# Side-chain substitutions in a nanobody against a GntR family regulator

The target was a GntR family transcriptional regulator.

Target sequence: MKPILDETKPIFLQIKEQLEDSIISGSIKTGERVPSTNEFASYYKINPATAAKGINELVDESILYKRRGVGMFVTEDAKQILIEKRRQSFYKNYLLPLKNEAEKLQISQEELKEMVERLEQDDEN

Starting nanobody, with both chains numbered sequentially: QLQLVESGGGLVQAGGSMRLSCAASRNTATYVVGWHRQAPGKQRELVAKIFLTQLEYADSVKGRFTISRDNTKNTVYLQMNSLKVEDTAVYYCAAEDLGTKREYWGQGTQVTVSS

Predicted complex (target, then binder):
């Protein structure tokens, strides 16, 4: 049976990213409970220590907080923290790869600007 | 108590498309939410499920069906494209709370695909 998770990436990072994406999208809201370490471990059939690593990094980053005996919860500032972190890395993670691929395809800087403008026109339609 | 209500079923011609909705009485973002179906005389089978951002599909519907979530409406969708007569069934929405292991089920919505 194939695993549900991508074997080319660390499992703990995938769990961390699933929670981050869910918080940024608004699917999990401020103050809501998230799955526990044991719930992740049971669902994905993985070592609890691996699941704990992803969750604990979010606690260390002030995205989650623990209420003893109750569970793990989304902090008040979680979404804002995550958005700011992603904005700071946006150029590196998206624009640089785009620029490099455009160079390979001999797409000029001016052509690239026009493509971006066309995306805005498509959204308006 | 979590309540689930399916809608969007009906009659459609083979090759057509249909979108099912599963409206929840509260947020299910941390639940395992799935669509199941039961054709006449057959056992109920999982069609698709979503947990956080992870999606899983039965082999029989891969590439044709898409499960998704609307974070503003507490609703999970099943977009069904390229429908076949074999897709005729009652479709059920189910949600599992991983902490309590409780399962919650909707009453189902009929999908009929005519040739």
């Amino acid at each position: 049976m194939k695993p549900i998770l991508d074997e080319t990436k660390p499992i703990f990072l995938q769990i961390k990213e699933q929670l981050e994406d869910s918080i940024i999208s608004g699917s999990i809201k401020t103050g809501e409970r998230v799955p526990s370490t044991n719930e992740f471990a049971s669902y994905y059939k993985i070592n609890p220590a691996t699941a704990a690593k992803g969750i604990n990094e979010l606690v260390d980053e002030s995205i989650l907080y623990k209420r003893r005996g109750v569970g793990m919860f989304v902090t008040e500032d979680a979404k804002q923290i995550l958005i700011e972190k992603r904005r700071q890395s946006f150029y590196k993670n998206y624009l640089l790869p785009l620029k490099n691929e455009a160079e390979k395809l001999q797409i000029s800087q001016e052509e690239l600007k026009e493509m971006v403008e066309r995306l805005e026109q498509d959204d308006e339609n | 108590q979590l309540q689930l209500v399916e809608s969007g079923g009906g009659l459609v011609q083979a090759g057509g498309s249909m979108r099912l909705s599963c409206a929840a009485s509260r947020n299910t973002a941390t639940y395992v939410v799935g669509w199941h179906r039961q054709a006449p005389g057959k056992q109920r089978e999982l069609v698709a499920k979503i947990f956080l951002t992870q999606l899983e599909y039965a082999d029989s519907v891969k590439g044709r069906f898409t499960i998704s979530r609307d974070n503003t409406k507490n609703t999970v969708y099943l977009q069904m494209n390229s429908l076949k007569v074999e897709d005729t069934a009652v479709y059920y929405c189910a949600a599992e709370d991983l902490g309590t292991k409780r399962e919650y089920w909707g009453q189902g919505t009929q999908v009929t695909v005519s040739s």

All structures and outcomes here came from computational prediction rather than from laboratory measurement.

## Q54Y

Applied to the starting nanobody, Q54Y in CDR2 was predicted to be highly detrimental to binding. The glutamine had packed against target Q18 and Y44, whereas the tyrosine variant could not be placed on the target with confidence. A rigid aromatic ring may have been too bulky for this site. The starting design remained the current lead.

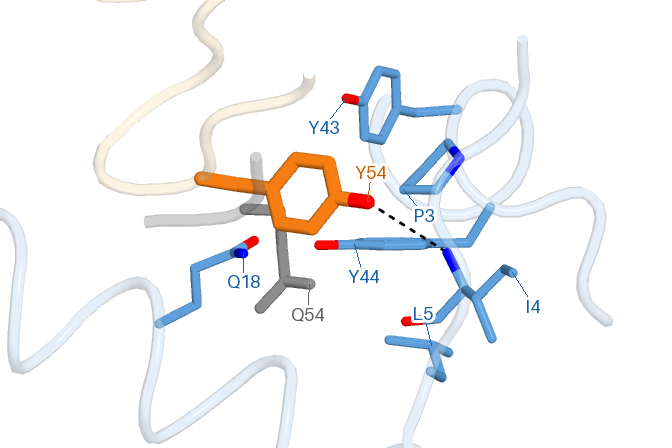
Q54Y near target P3, I4, L5, Q18, Y43 and Y44, with the old side chain gray, the new one orange and target residues blue. Only one of the repeated predictions is pictured each time, with dashes for its possible hydrogen bonds; the description keeps to bonds found in a majority of the models.

## L98N

The computed effect of L98N, in CDR3, was strongly unfavorable. Leucine had rested against target E39 and Y43, and asparagine left no reliable model of the complex. A short, polar amide was probably a poor replacement for hydrocarbon against the tyrosine ring.

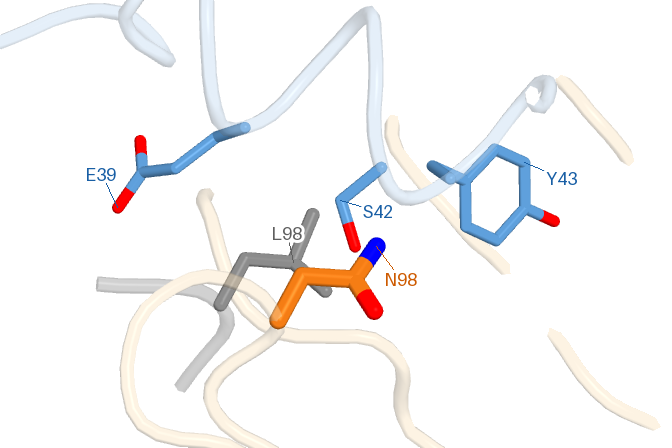
L98N beside target E39, S42 and Y43.

## L52Q

With L52Q in CDR2, predicted binding deteriorated sharply from the current lead. L52 had packed against target Q18, L19 and F40, but the variant had no convincing orientation on the target. Burying an amide beside leucine and phenylalanine likely cost hydrogen bonds to water without replacing them.

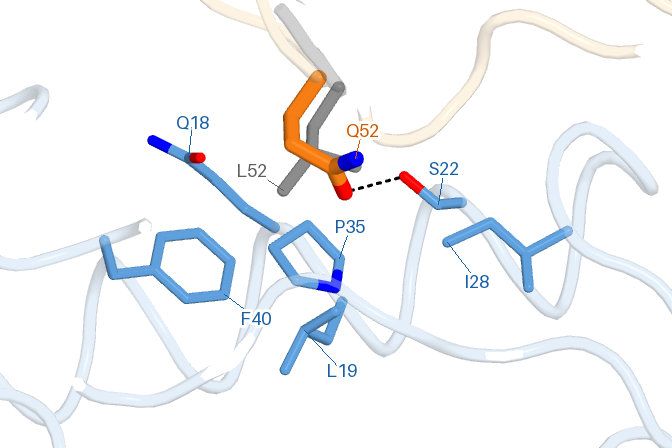
L52Q among target Q18, L19, S22, I28, P35 and F40.

## V32I

V32I, in CDR1, brought a loss in modelled binding. Both side chains touched target Y43. Elsewhere, binder L52 gained contact with target I28, while binder F51 lost target Y44 and binder Q54 lost target Q18. The extra carbon may have shifted the neighboring CDR2 contacts.

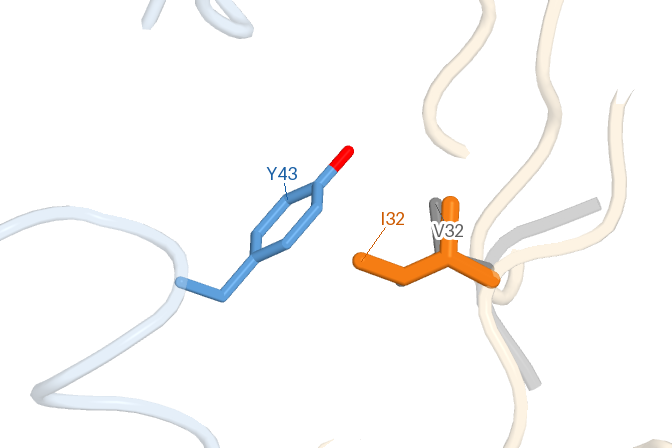
V32I next to target Y43.

## T53N

Against the current lead, the predicted outcome for T53N in CDR2 was a loss. Threonine and asparagine alike only grazed target Q18, D21 and S22, so local contacts did not explain it. Farther away, binder E56 reached target M1, but binder N27 lost its hydrogen bond to the target S27 backbone, and binder Q54 left target Q18.

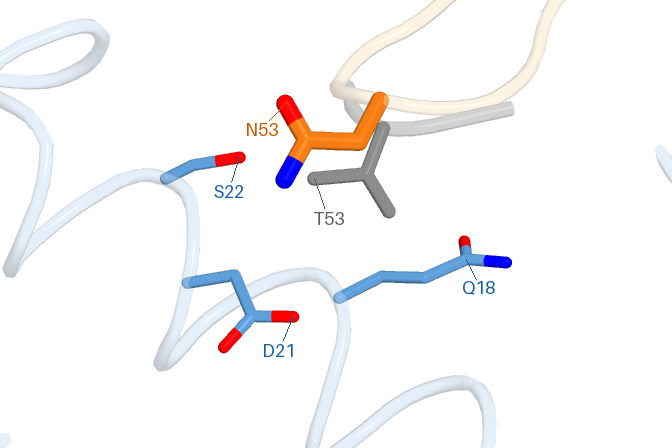
T53N near target Q18, D21 and S22.

## F51L

In CDR2, F51L was predicted to be very damaging to binding. The phenylalanine had contacted target P35, F40, Y43 and Y44, a cluster of rings. With leucine, the arrangement of the complex became uncertain. Hydrophobicity alone was apparently insufficient, and the site may need a broad aromatic face.

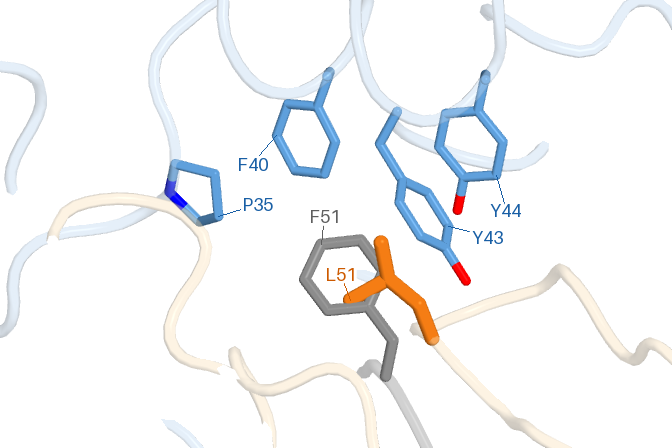
F51L among target P35, F40, Y43 and Y44.

## G99S

The computed effect of G99S, in CDR3, was favorable. The glycine backbone had formed a hydrogen bond to target E39, whereas serine only brushed target R33 and E39. Binder E56 meanwhile gained packing against target I4. Serine allows fewer backbone conformations than glycine, so it may have steadied the loop. This variant became the current lead.

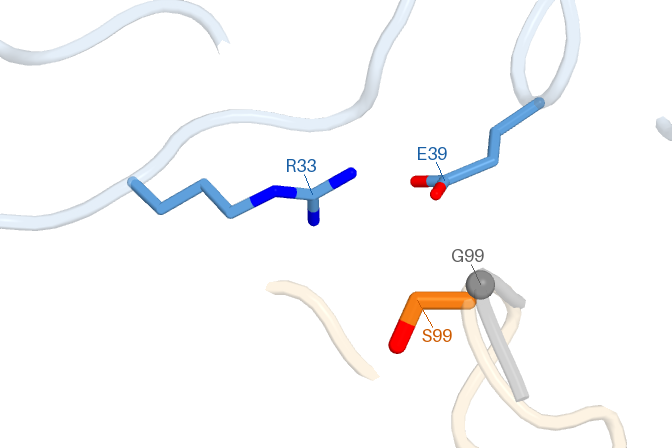
G99S beside target R33 and E39.

## L98F

With L98F in CDR3, predicted binding fell far below that of the current lead. Leucine's packing against target E39 and Y43 gave way to a complex that could not be modelled reliably. Since phenylalanine is also nonpolar, size and shape seemed to matter here too.

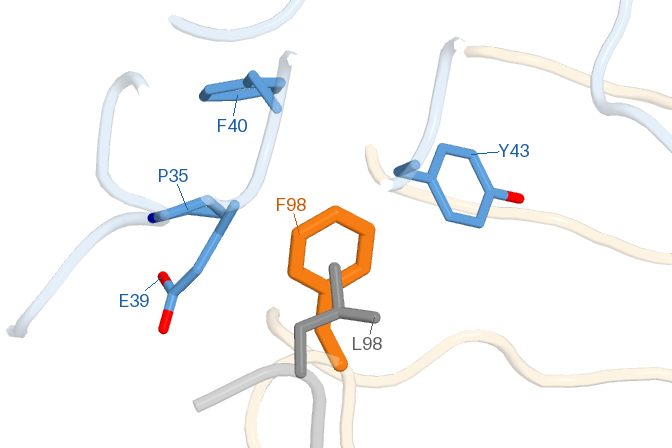
L98F near target P35, E39, F40 and Y43.

## A29G

A29G, in CDR1, produced a gain in modelled binding. Alanine had packed against target S27, while glycine made only glancing contact with target S27 and I28. However, binder L46, K49 and E56 all gained packing against target M1. Removing the methyl group may have let the nanobody settle toward the target's N-terminus. The current lead now carried A29G + G99S.

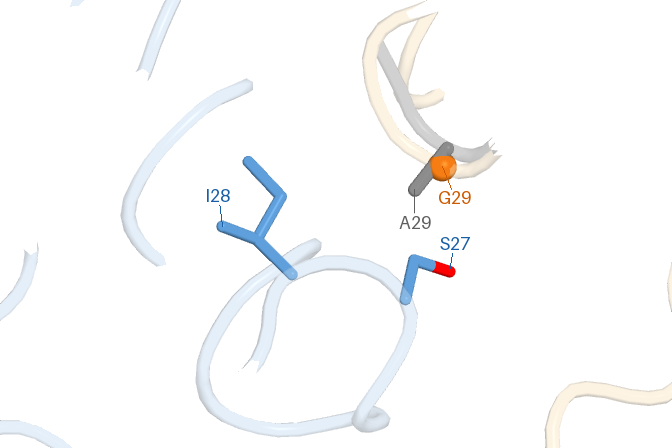
A29G beside target S27 and I28.

## Y57R

Compared with the current lead, the predicted outcome for Y57R in CDR2 was essentially unchanged. Tyrosine had scarcely reached target M1, and arginine made no consistent target contact. The position was probably peripheral enough to tolerate a charge. The substitution was not kept.

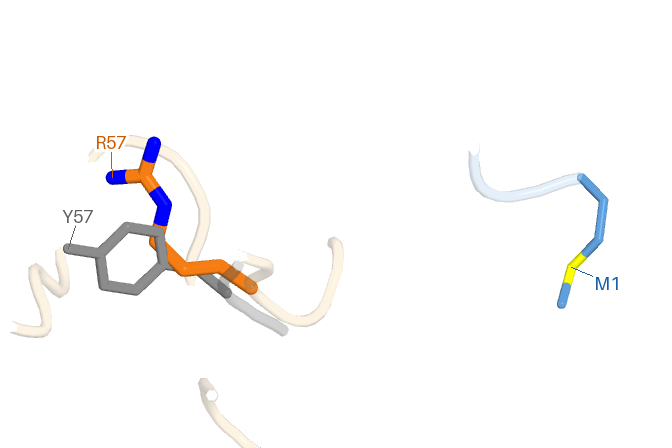
Y57R near target M1.

## L52E

Applied to the current lead, L52E in CDR2 was predicted to be severely detrimental. Leucine had packed against target Q18 and F40, and the glutamate variant found no dependable placement. A carboxylate is costly to bury, and this result, like that of L52Q, suggested a need for a nonpolar side chain.

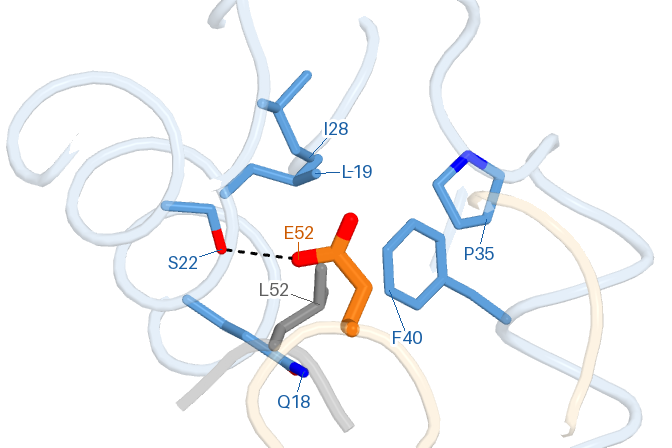
L52E among target Q18, L19, S22, I28, P35 and F40.

## L98R

The expected effect of L98R, in CDR3, on binding was strongly unfavorable. Where leucine had lain against target E39 and Y43, arginine yielded no trustworthy complex, despite the nearby negative charge. Together with L98N and L98F, this pointed to a site suited to a medium-sized aliphatic group.

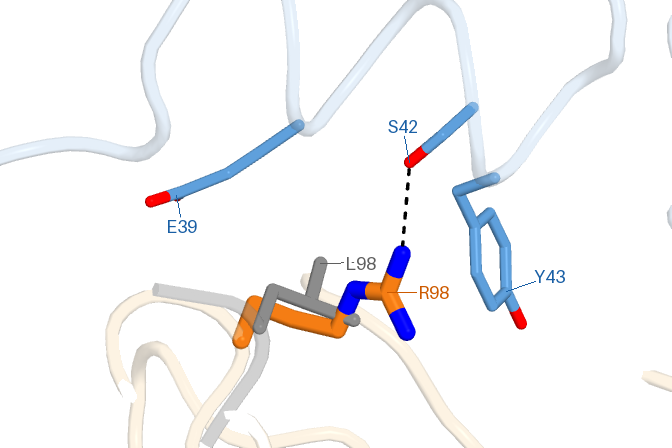
L98R beside target E39, S42 and Y43.

## Q54T

With Q54T in CDR2, predicted binding weakened. In the current lead, glutamine packed against target Q18. Threonine packed against target I4 and Y44 and formed hydrogen bonds to target Q18 and Y44, but binder L46, K49 and E56 all lost target M1. That distant loss may have outweighed the richer local contacts.

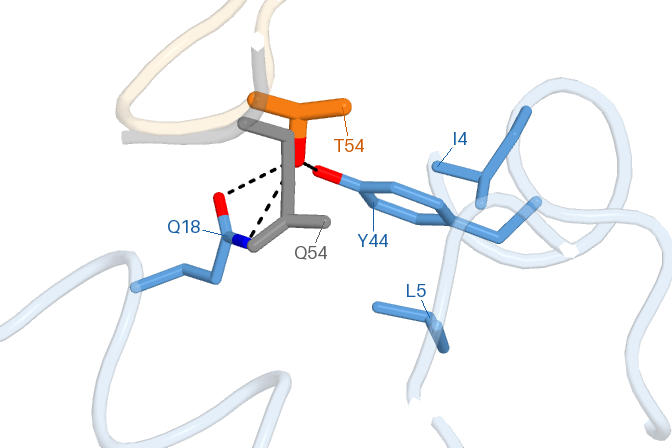
Q54T near target I4, L5, Q18 and Y44.

## Q54G

Q54G, at the same CDR2 position, reduced modelled binding. Packing against target Q18 dwindled to faint contact with target I4 and Q18, although binder L98 gained target P35. With tyrosine, threonine and glycine all disfavored, glutamine's slender reach appeared to fit this site best.

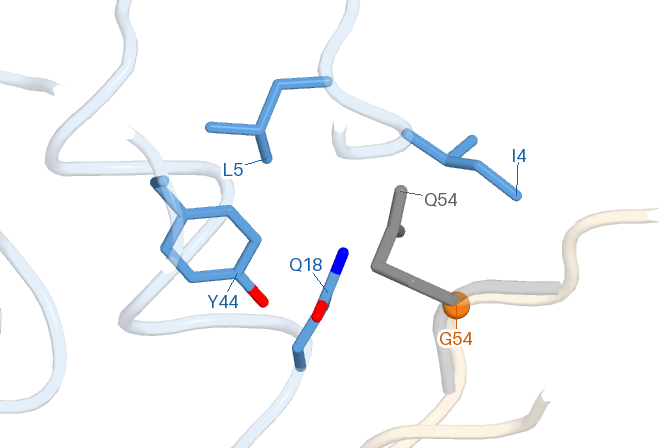
Q54G near target I4, L5, Q18 and Y44.

## F51D

Relative to the current lead, the predicted outcome for F51D in CDR2 was a large loss. Without the ring that had packed against target P35, F40, Y43 and Y44, the nanobody's position was unresolved. Aspartate, like leucine, lacks an aromatic face, and its charge probably also suited this hydrophobic patch poorly.

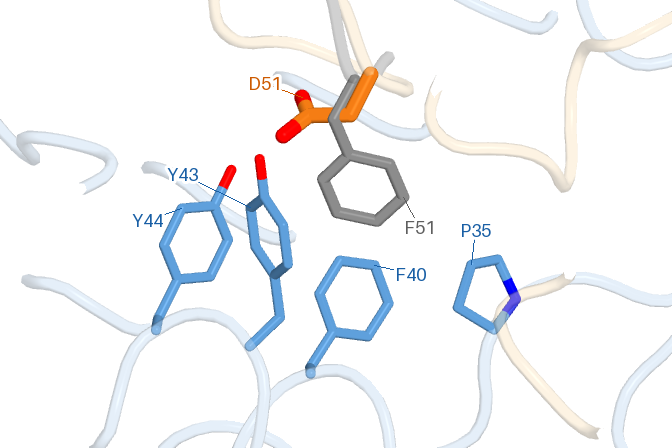
F51D laid onto the earlier design's pose, with target P35, F40, Y43 and Y44.

## N27L

In CDR1, N27L was predicted to be detrimental to binding. Asparagine had formed hydrogen bonds to target E32 and the target S27 backbone. Leucine's side chain cannot make such bonds and only skimmed E32, which likely explained the decline. Binder T28 gained target E32, but binder T30 lost target I28, and binder K49 and E56 lost target M1.

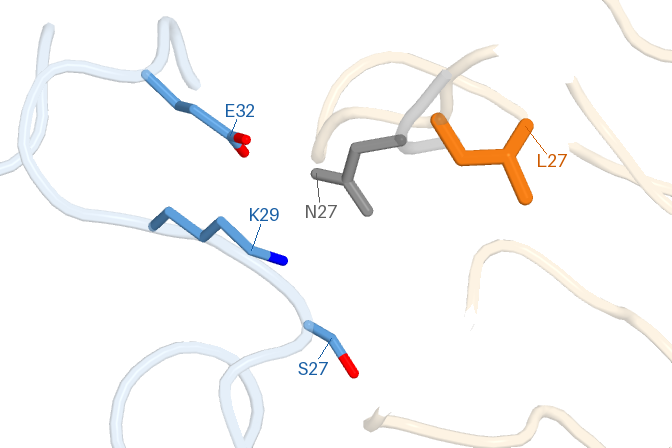
N27L beside target S27, K29 and E32.

## E56D

The computed effect of E56D, in CDR2, was favorable. Glutamate had packed against target M1, K2 and P3 and formed a hydrogen bond to the target I4 backbone. Aspartate kept all but the K2 contact. Binder K49 gained a hydrogen bond to the target M1 backbone, while binder Q54 lost its packing against target Q18. The shorter acid may have drawn the target's N-terminus closer. The substitution was kept.

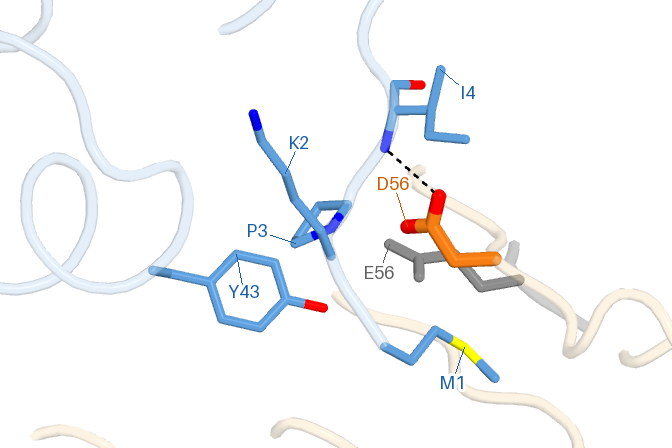
E56D near target M1, K2, P3, I4 and Y43.

## A29G + E56D + G99S

The best design overall combined A29G + E56D + G99S. Its predicted binding was far better than that of the starting nanobody, and its interface was modelled with confidence.

Final sequence: QLQLVESGGGLVQAGGSMRLSCAASRNTGTYVVGWHRQAPGKQRELVAKIFLTQLDYADSVKGRFTISRDNTKNTVYLQMNSLKVEDTAVYYCAAEDLSTKREYWGQGTQVTVSS

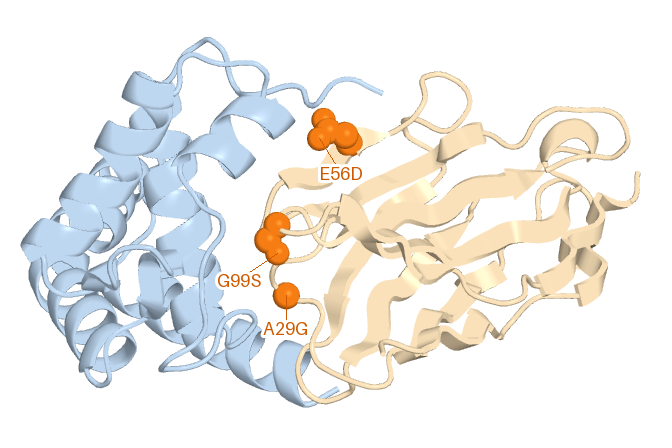
The whole final complex, with the target pale blue, the binder pale orange and the substituted side chains as orange spheres.

## What the target wants from a binder

The predictions favored a hydrophobic core built from three binder positions: aromatic F51 against target P35, F40, Y43 and Y44; aliphatic L52 against target Q18, L19, I28 and F40; and L98 against target E39 and Y43. Every replacement tried there caused a large predicted loss, including the nonpolar F51L and L98F.

Around that core, they favored polar groups of suitable length. Binder N27 formed hydrogen bonds to target S27 and E32, binder Q54 to target I4 and Q18, and binder D56 and K49 to the target's N-terminal backbone. In the binder's loops, glycine was preferred to alanine at 29 and serine to glycine at 99, although neither made much contact itself.

The predictions argued against polar or charged residues in the core, leucine at binder position 27, and even the modest substitutions V32I and T53N. All three gains came with added contact to the target's N-terminal segment, but T53N suggested that such contact is not enough when other interactions are lost.